Editing a nanobody against a Eubacterium DUF4430 domain-containing protein

Our target was a DUF4430 domain-containing protein from Eubacterium, with this sequence: MNKTNLRKLSICIITILMTFSLWGCGNSKSVKSEKATQKCTLYVTCINAINSNKLQDNIRKAQPKDGVIYETKEVKFTEGESCFDILERELKNEGILIESSITPATKSVYIEGINNLYEFDCGKQSGWMYTVNGDVPNVSCSEYKIKENDEIKFQYTCNLGEDIEKK

The starting nanobody, numbered sequentially like the target, was: EVQLAESGGGLVEPGGSLRLSCAASGRTISGYTLGWGRQAPGKQRELVATIGIGGRTYYVDSVKGRFTISRDNAKNTVYLQMNSLKPEDTAVYYCNAAAFGTSGGNEESWGQGTQVTVSS

Co-folded model of the target and the binder:
């Protein structure tokens, strides 16, 4: 109880600069959003495809030369959002297209392509994968609920995940 | 885990056709990338055709235009239609299922194989 109020006071330190002349007043506004903003990181890379001799040159030239489609940065999310929710939102904001399939009964998402790089573009074992904190989850990216400080990476593989960074 | 059982192999003359079937059990195939590999005598097994969850296909050059992979998720079955068969297509053919990518998991399964022999 008191720790939660102290954390909310810490978050309000910046806004306290505007209301500093009013400190000591007991008239606090306690109406707050139920969904607190939390933070994770997101990274999207196709470096394994760029480095592969199986990728056609015209596809390679259309990708970032360093393979970084979305650079690692903090992403704000609310409780209940999935890895796919933040991927879709953040990449849409950057004008980066995603193509996916959805299983109607489960609403599970399978990503076929990001930034016009598709499954099988780098050979028969190629496609998009994701990791959370270095682990490959057992659930779809649309089913994984993000936790505070999760490190989320979408990585293109050319060999069923042997070439991606993981634990 | 998914279990895979191939059928439809046999002896066929050059220029002939065969249709291979792979029945899956234990799991539904709808979340799997499916494929057919083959192993000729004295050679390593190689995937020759794959089909993704959304129906995208890939073929190695040696079978393009002659082989067609398909999936029937309702029957939990994957097929390989093999036309214009050549003696060099002689091999044991294996069904493959891989669960990886953004649908979760990192799993690969192979069936027991079915013999295809192309000979006069």
């Amino acid at each position: 109880m008191n720790k939660t109020n102290l954390r909310k006071l810490s978050i309000c330190i910046i806004t306290i600069l505007m209301t500093f002349s009013l400190w000591g007043c007991g008239n606090s506004k306690s109406v707050k959003s139920e969904k607190a903003t939390q933070k994770c990181t997101l990274y999207v890379t196709c470096i394994n495809a760029i480095n592969s001799n199986k990728l056609q040159d015209n596809i390679r030239k259309a990708q970032p030369k360093d393979g970084v489609i979305y650079e690692t940065k903090e992403v704000k999310f609310t409780e209940g959002e999935s890895c796919f929710d933040i991927l879709e939102r953040e990449l849409k904001n950057e004008g980066i297209l995603i193509e996916s399939s959805i299983t109607p009964a489960t609403k599970s998402v399978y990503i076929e392509g990001i930034n016009n790089l598709y499954e099988f573009d780098c050979g028969k074992q190629s496609g998009w994968m994701y990791t959370v904190n270095g682990d490959v989850p057992n659930v779809s990216c649309s089913e994984y609920k993000i936790k505070e400080n999760d490190e989320i990476k979408f990585q293109y593989t050319c060999n069923l995940g042997e070439d991606i960074e993981k634990k | 885990e998914v279990q895979l059982a191939e059928s439809g192999g046999g002896l066929v003359e050059p220029g002939g056709s065969l249709r291979l079937s792979c029945a899956a059990s234990g799991r539904t195939i709808s979340g799997y990338t499916l494929g057919w590999g083959r192993q000729a005598p004295g050679k390593q097994r190689e995937l020759v055709a794959t089909i993704g969850i959304g129906g995208r296909t890939y073929y190695v050059d040696s079978v393009k235009g002659r082989f067609t992979i398909s999936r029937d998720n309702a029957k939990n079955t994957v097929y390989l239609q093999m036309n214009s068969l050549k003696p060099e297509d002689t091999a044991v053919y294996y069904c493959n299922a891989a669960a990886f990518g953004t649908s979760g998991g990192n799993e690969e399964s192979w069936g027991q194989g079915t013999q295809v022999t192309v000979s006069s």

Nothing here was measured in a laboratory; every structure and every effect on binding was a model's prediction.

We began with T33->H in the binder's CDR1, where threonine rested against target F120. Under this edit, predicted binding was essentially unaffected. Histidine hydrogen-bonded to target Y110 and E119, but among other shifts, binder F100 lost touch with target M129. Gains and losses may have cancelled, and the starting design remained the parent sequence, our running best.

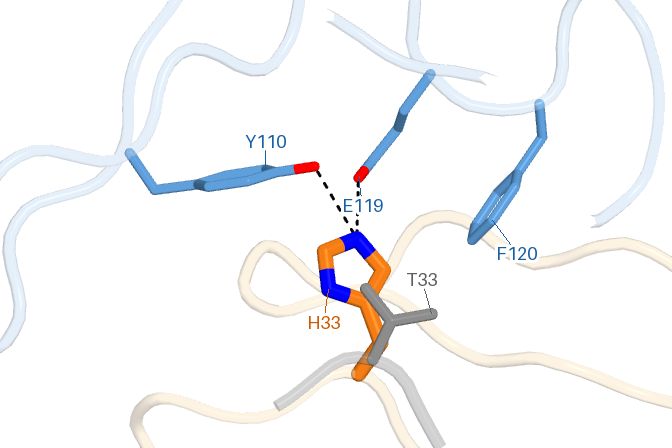
T33->H beside target Y110, E119 and F120, with the old side chain gray, the new one orange and the target's residues blue. In every panel, a dashed line is a polar contact in that particular model; the description keeps to bonds found in a majority of the models.

Next came G52->W/Y58->T in CDR2, together with G104->M in CDR3. G52 had grazed target E119 and F120, Y58 had leaned on target F120, G123 and K124, and G104 had skirted the target's P137 to S140 loop. This form was predicted to grip far less tightly and was dropped. It had no reliable placement on the target. Crowding or the lost tyrosine ring could have been responsible.

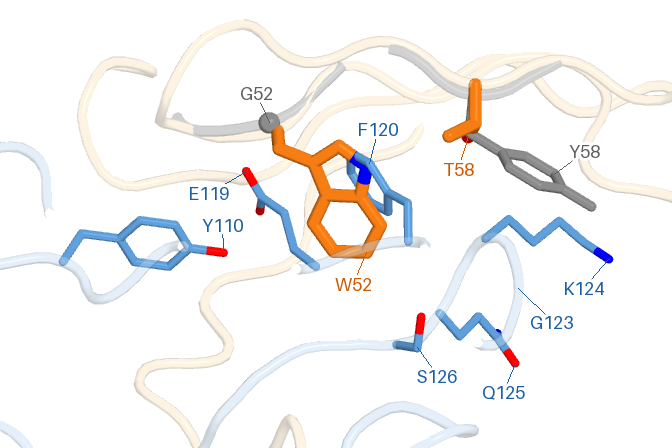
G52->W/Y58->T laid onto the earlier design's pose, near target E119, F120, G123 and K124.

G52->S put a much smaller side chain on that same glycine beside target E119 and F120. Predicted binding dropped, so the parent sequence stood. Yet serine hydrogen-bonded to E119 and touched F120, while binder R56 gained a salt bridge to E119. These contacts did not explain the decline.

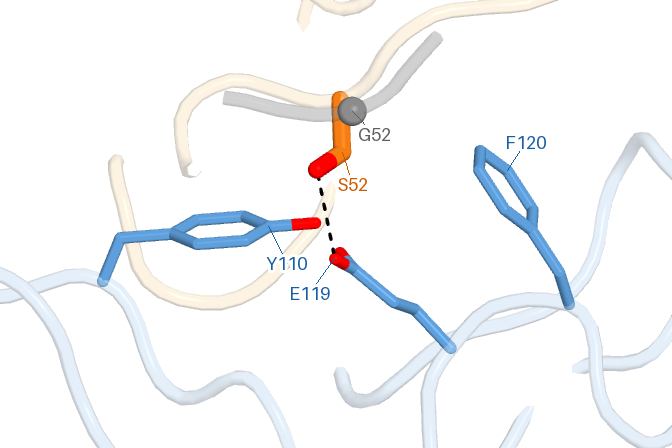
G52->S with target Y110, E119 and F120.

T50->Y enlarged a CDR2 residue that lay against target F120. Once it was introduced, the nanobody was computed to be neither a tighter nor a weaker binder, and the edit was left behind. Tyrosine reached target G123 and K124, hydrogen-bonding to the K124 backbone, but binder R56 no longer lay against F120, nor Y58 against K124. The ring apparently took over its neighbours' work.

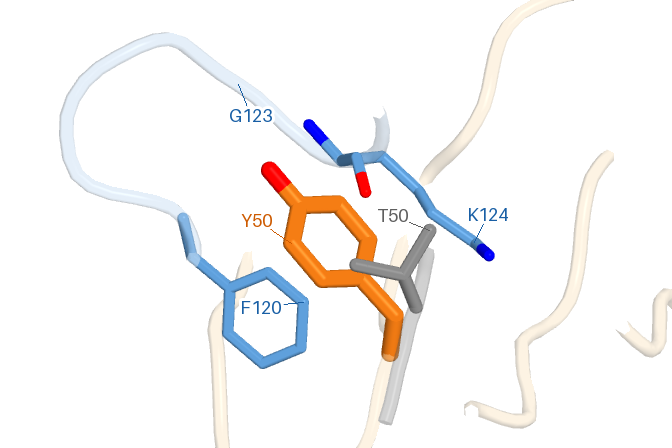
T50->Y with target F120, G123 and K124.

I53->K/R56->G/F100->L changed three contacting residues. In CDR2, I53 had touched target Y110 and R56 had covered target Y118 to F120; in CDR3, F100 had met target M129 and L160. The variant's predicted grip was far looser, with no dependable bound arrangement, and it was discarded. Lost nonpolar contact was a plausible cause, though no single edit could be blamed.

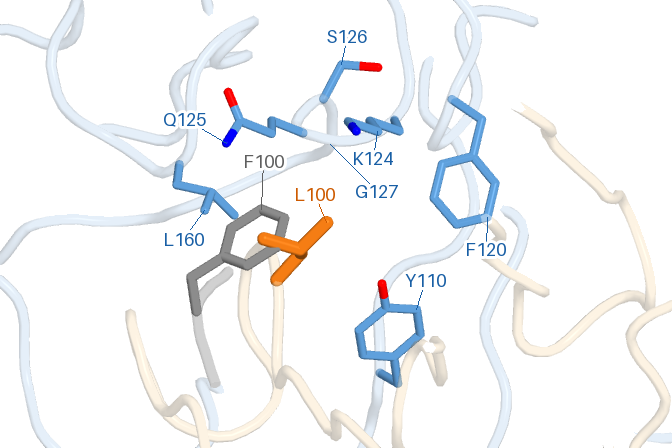
F100->L near target K124, Q125, S126 and L160.

G104->L altered only the glycine skirting target P137 to S140. The computed verdict was a severely impaired binder, and the parent sequence stayed. The model could not position it with confidence. Glycine permits backbone angles that other residues resist, which this stretch of CDR3 may have needed.

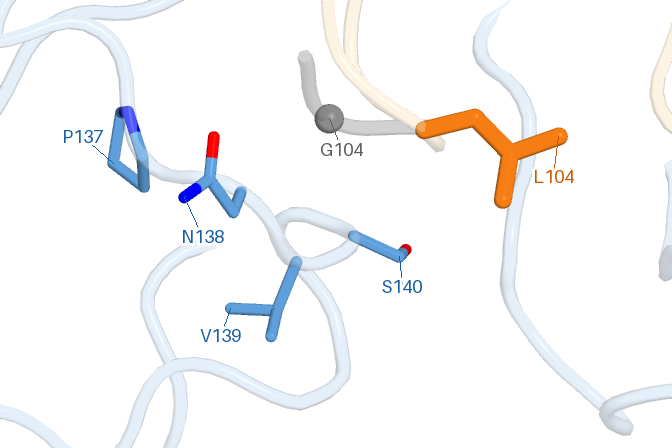
G104->L beside target P137, N138, V139 and S140.

I53->V trimmed one carbon from the side chain touching target Y110. Under this edit, predicted binding was better, and the variant became the parent sequence. Valine kept the same contact and added none. Perhaps the shorter branch fitted more easily against the ring, but the contacts alone gave no answer.

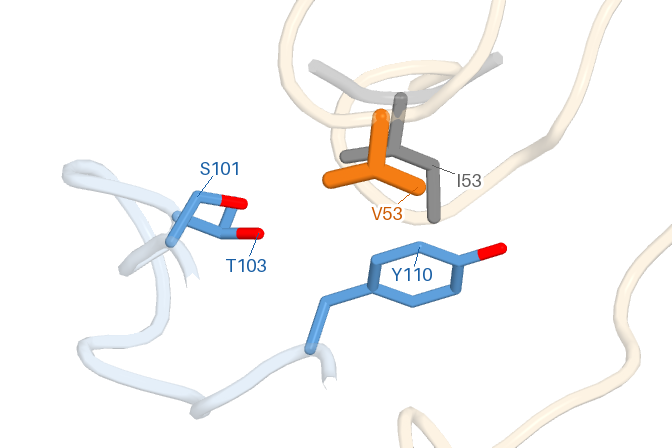
I53->V with target S101, T103 and Y110.

G104->F placed a ring on the glycine that lightly brushed target P137 to S140. This form was predicted to grip less tightly and was set aside. Phenylalanine did settle against target V139, so size alone seemed not to be the obstacle. As with leucine, giving up glycine's flexibility may have been the cost.

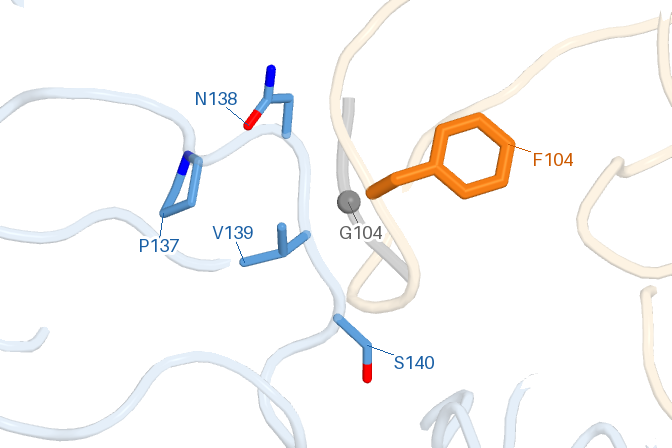
G104->F beside target P137, N138, V139 and S140.

G52->S/G54->V/S103->L spanned CDR2 and CDR3. G52 had grazed target E119 and F120, G54 had grazed target S101 and E112, and binder S103 had shared a backbone hydrogen bond with target S140. Predicted binding rose sharply, and all three edits entered the parent sequence. Binder V54 lay against target Y110 and E112, while L103 kept the backbone bond and met target T103, S108 and Y110. Binder S52 and R56 again engaged target E119, and T50 bonded to the target's K124 backbone. Since G52->S alone had hurt an earlier parent sequence, the nonpolar cover around Y110 was a tempting explanation, but neither V54 nor L103 was tested separately.

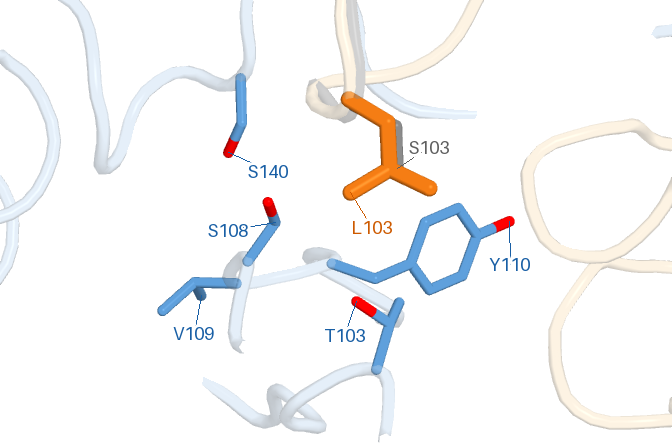
S103->L with target T103, S108, Y110 and S140.

G101->S changed a CDR3 glycine that only brushed target W128 and M129. With it, the nanobody became a tighter binder in the prediction, and this was our new parent sequence. Serine touched target Y110, and binder N106 gained hydrogen bonds to target K166 and the L160 backbone, although a few nonpolar contacts slipped away. A small side chain may have steadied the loop.

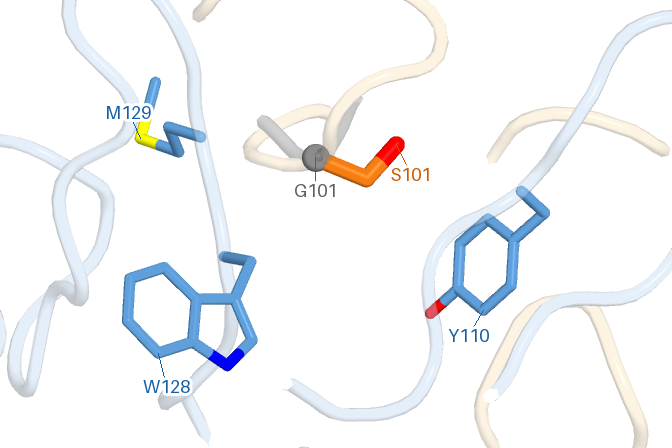
G101->S with target Y110, W128 and M129.

N96->D put a negative charge at the base of CDR3, where asparagine had scarcely reached target Q125. The variant's predicted grip was far looser, and it was not kept. Aspartate made no lasting target contact, and hydrogen bonds from binder T50 to target K124 and from binder N106 to target K166 disappeared. A poorly compensated charge may have disturbed the surrounding interface.

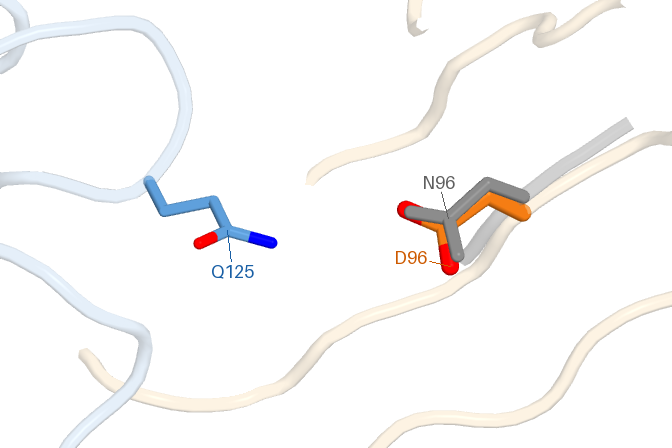
N96->D near target Q125.

T102->L replaced a CDR3 threonine nestled among target I111, W128, M129, Y130, C141 and F154. Threonine had hydrogen-bonded to the I111 backbone, while its own backbone paired with W128 and C141. The computed verdict was a badly impaired binder, so threonine stayed. No convincing complex emerged. Leucine is larger and has no hydroxyl, so it probably suited neither the pocket's shape nor its polar partner.

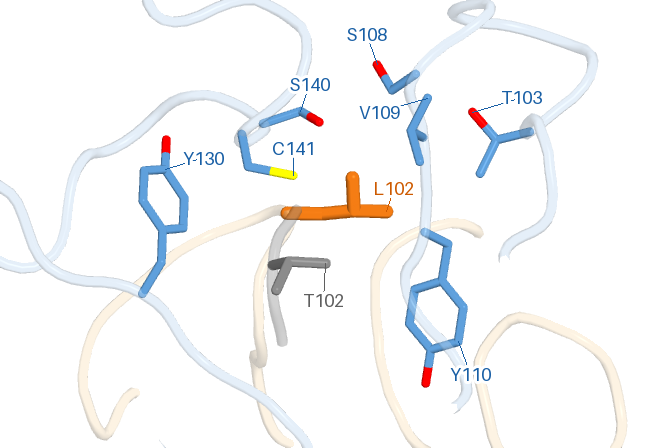
T102->L laid onto the earlier design's pose, near target Y110, Y130, S140 and C141.

In I51->F/S52->A/S101->A, binder I51 had grazed target F120, S52 had touched that ring and bonded to target E119, and binder S101 had met target Y110. Under these edits, predicted binding was far worse, and none was retained. The binder's position became uncertain. Removing two hydroxyls or forcing a ring into CDR2 might each have contributed.

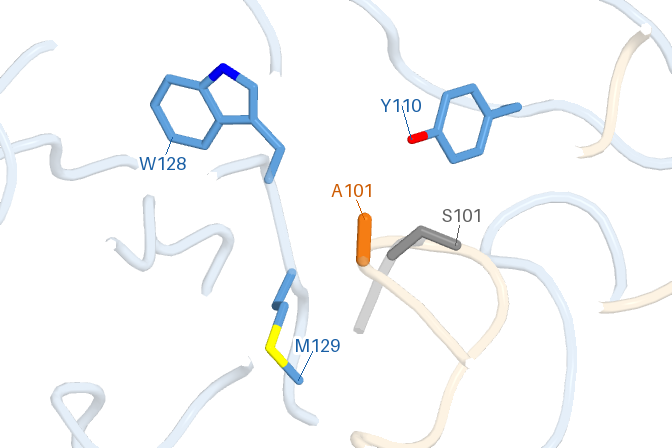
S101->A with target Y110, W128 and M129.

In T57->V/F100->K/G105->P, binder T57 had brushed target F120, F100 had lain across target Q125, S126, M129 and L160, and G105 had made a backbone hydrogen bond with target P137. This form was predicted to grip far less tightly and was abandoned, having no trustworthy placement. Lysine brought charge to a partly greasy patch, and proline lacks a backbone hydrogen to donate, but their effects could not be separated.

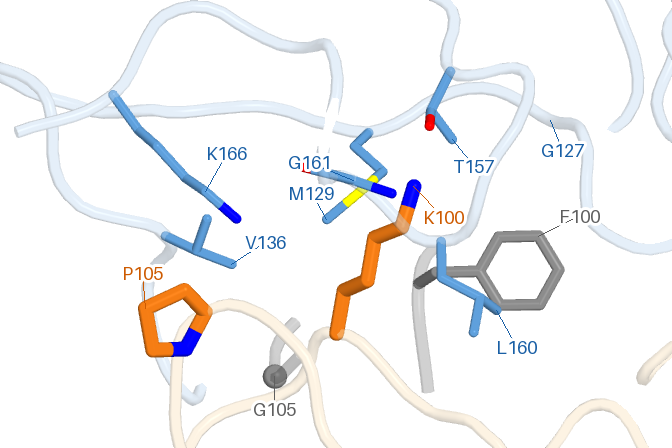
F100->K/G105->P laid onto the earlier design's pose, near target M129, V136, T157 and L160.

F100->W enlarged the ring lying across target Q125, S126, M129 and L160. Predicted binding dropped, and phenylalanine stayed. Tryptophan additionally reached target G127 and T157, but binder N106 lost its contact with target M129 and both hydrogen bonds. The bigger ring seemed to gain ground at that residue's expense.

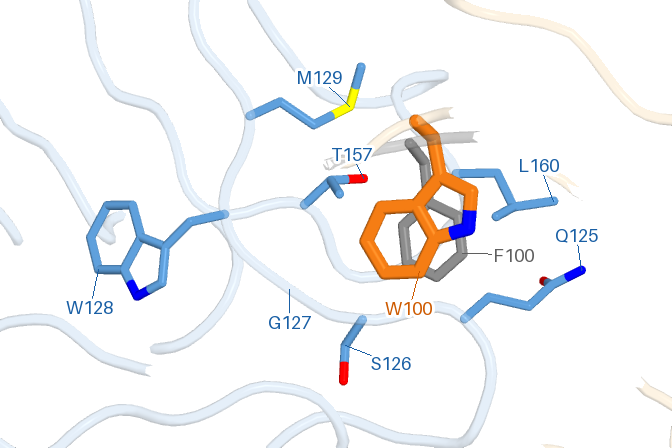
F100->W with target Q125, S126, G127, M129, T157 and L160.

L103->F/G104->F/N106->P reworked CDR3. Binder L103 had touched target T103 and Y110 and bonded to the S140 backbone, G104 had skirted target P137 to S140, and N106 had engaged target M129, L160 and K166. With these edits, the nanobody was computed to be a much weaker binder, and the parent sequence held. No credible binding geometry was found. Added bulk, a stiffer backbone and the loss of asparagine's hydrogen bonds were all possible causes.

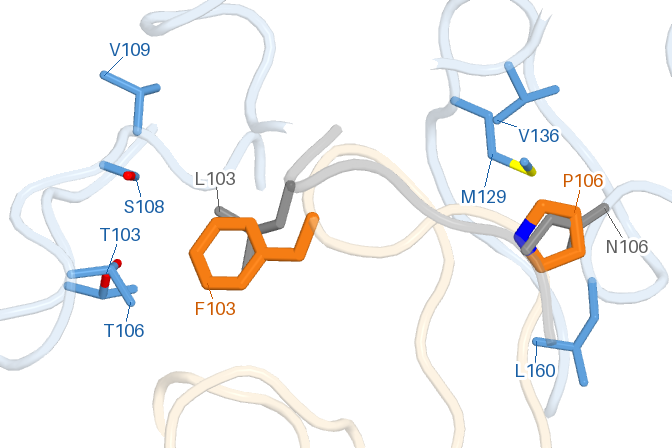
L103->F/N106->P near target T103, S108, M129 and L160.

The best design therefore carried G52->S/I53->V/G54->V/G101->S/S103->L. It was predicted to bind far better than the start, through a confidently modelled interface, and its sequence was: EVQLAESGGGLVEPGGSLRLSCAASGRTISGYTLGWGRQAPGKQRELVATISVVGRTYYVDSVKGRFTISRDNAKNTVYLQMNSLKPEDTAVYYCNAAAFSTLGGNEESWGQGTQVTVSS

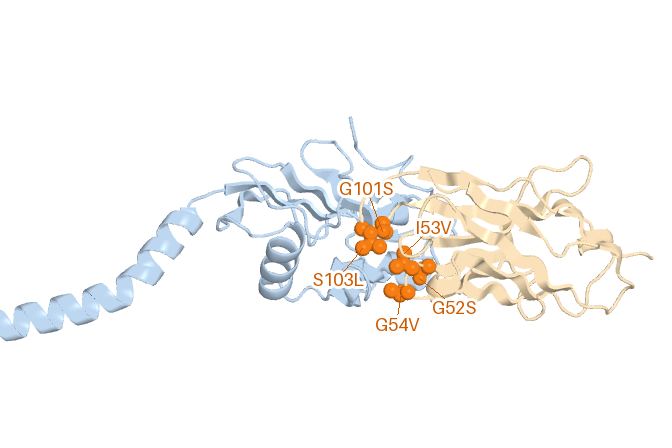
The whole final complex, with the target pale blue, the binder pale orange and the side chains that differ from the start as orange spheres.

So what did this target want? The predictions favored a small, hydroxyl-bearing threonine at binder position 102, in the pocket by target I111 and W128, within a CDR3 whose backbone bonded to the target at 102, 103 and 105. Around target Y110, they favored modest side chains: valine at 53, serine at 101 and, as a set with S52, valine at 54 and leucine at 103. Binder F100 and N106 shared the patch at target M129 and L160, while T50, R56 and Y58 surrounded target F120, with R56 pairing its positive charge with target E112 and E119. The predictions argued against replacing binder G104, putting aspartate at 96, leucine at 102 or tryptophan at 100, and against assuming that extra contacts meant tighter binding.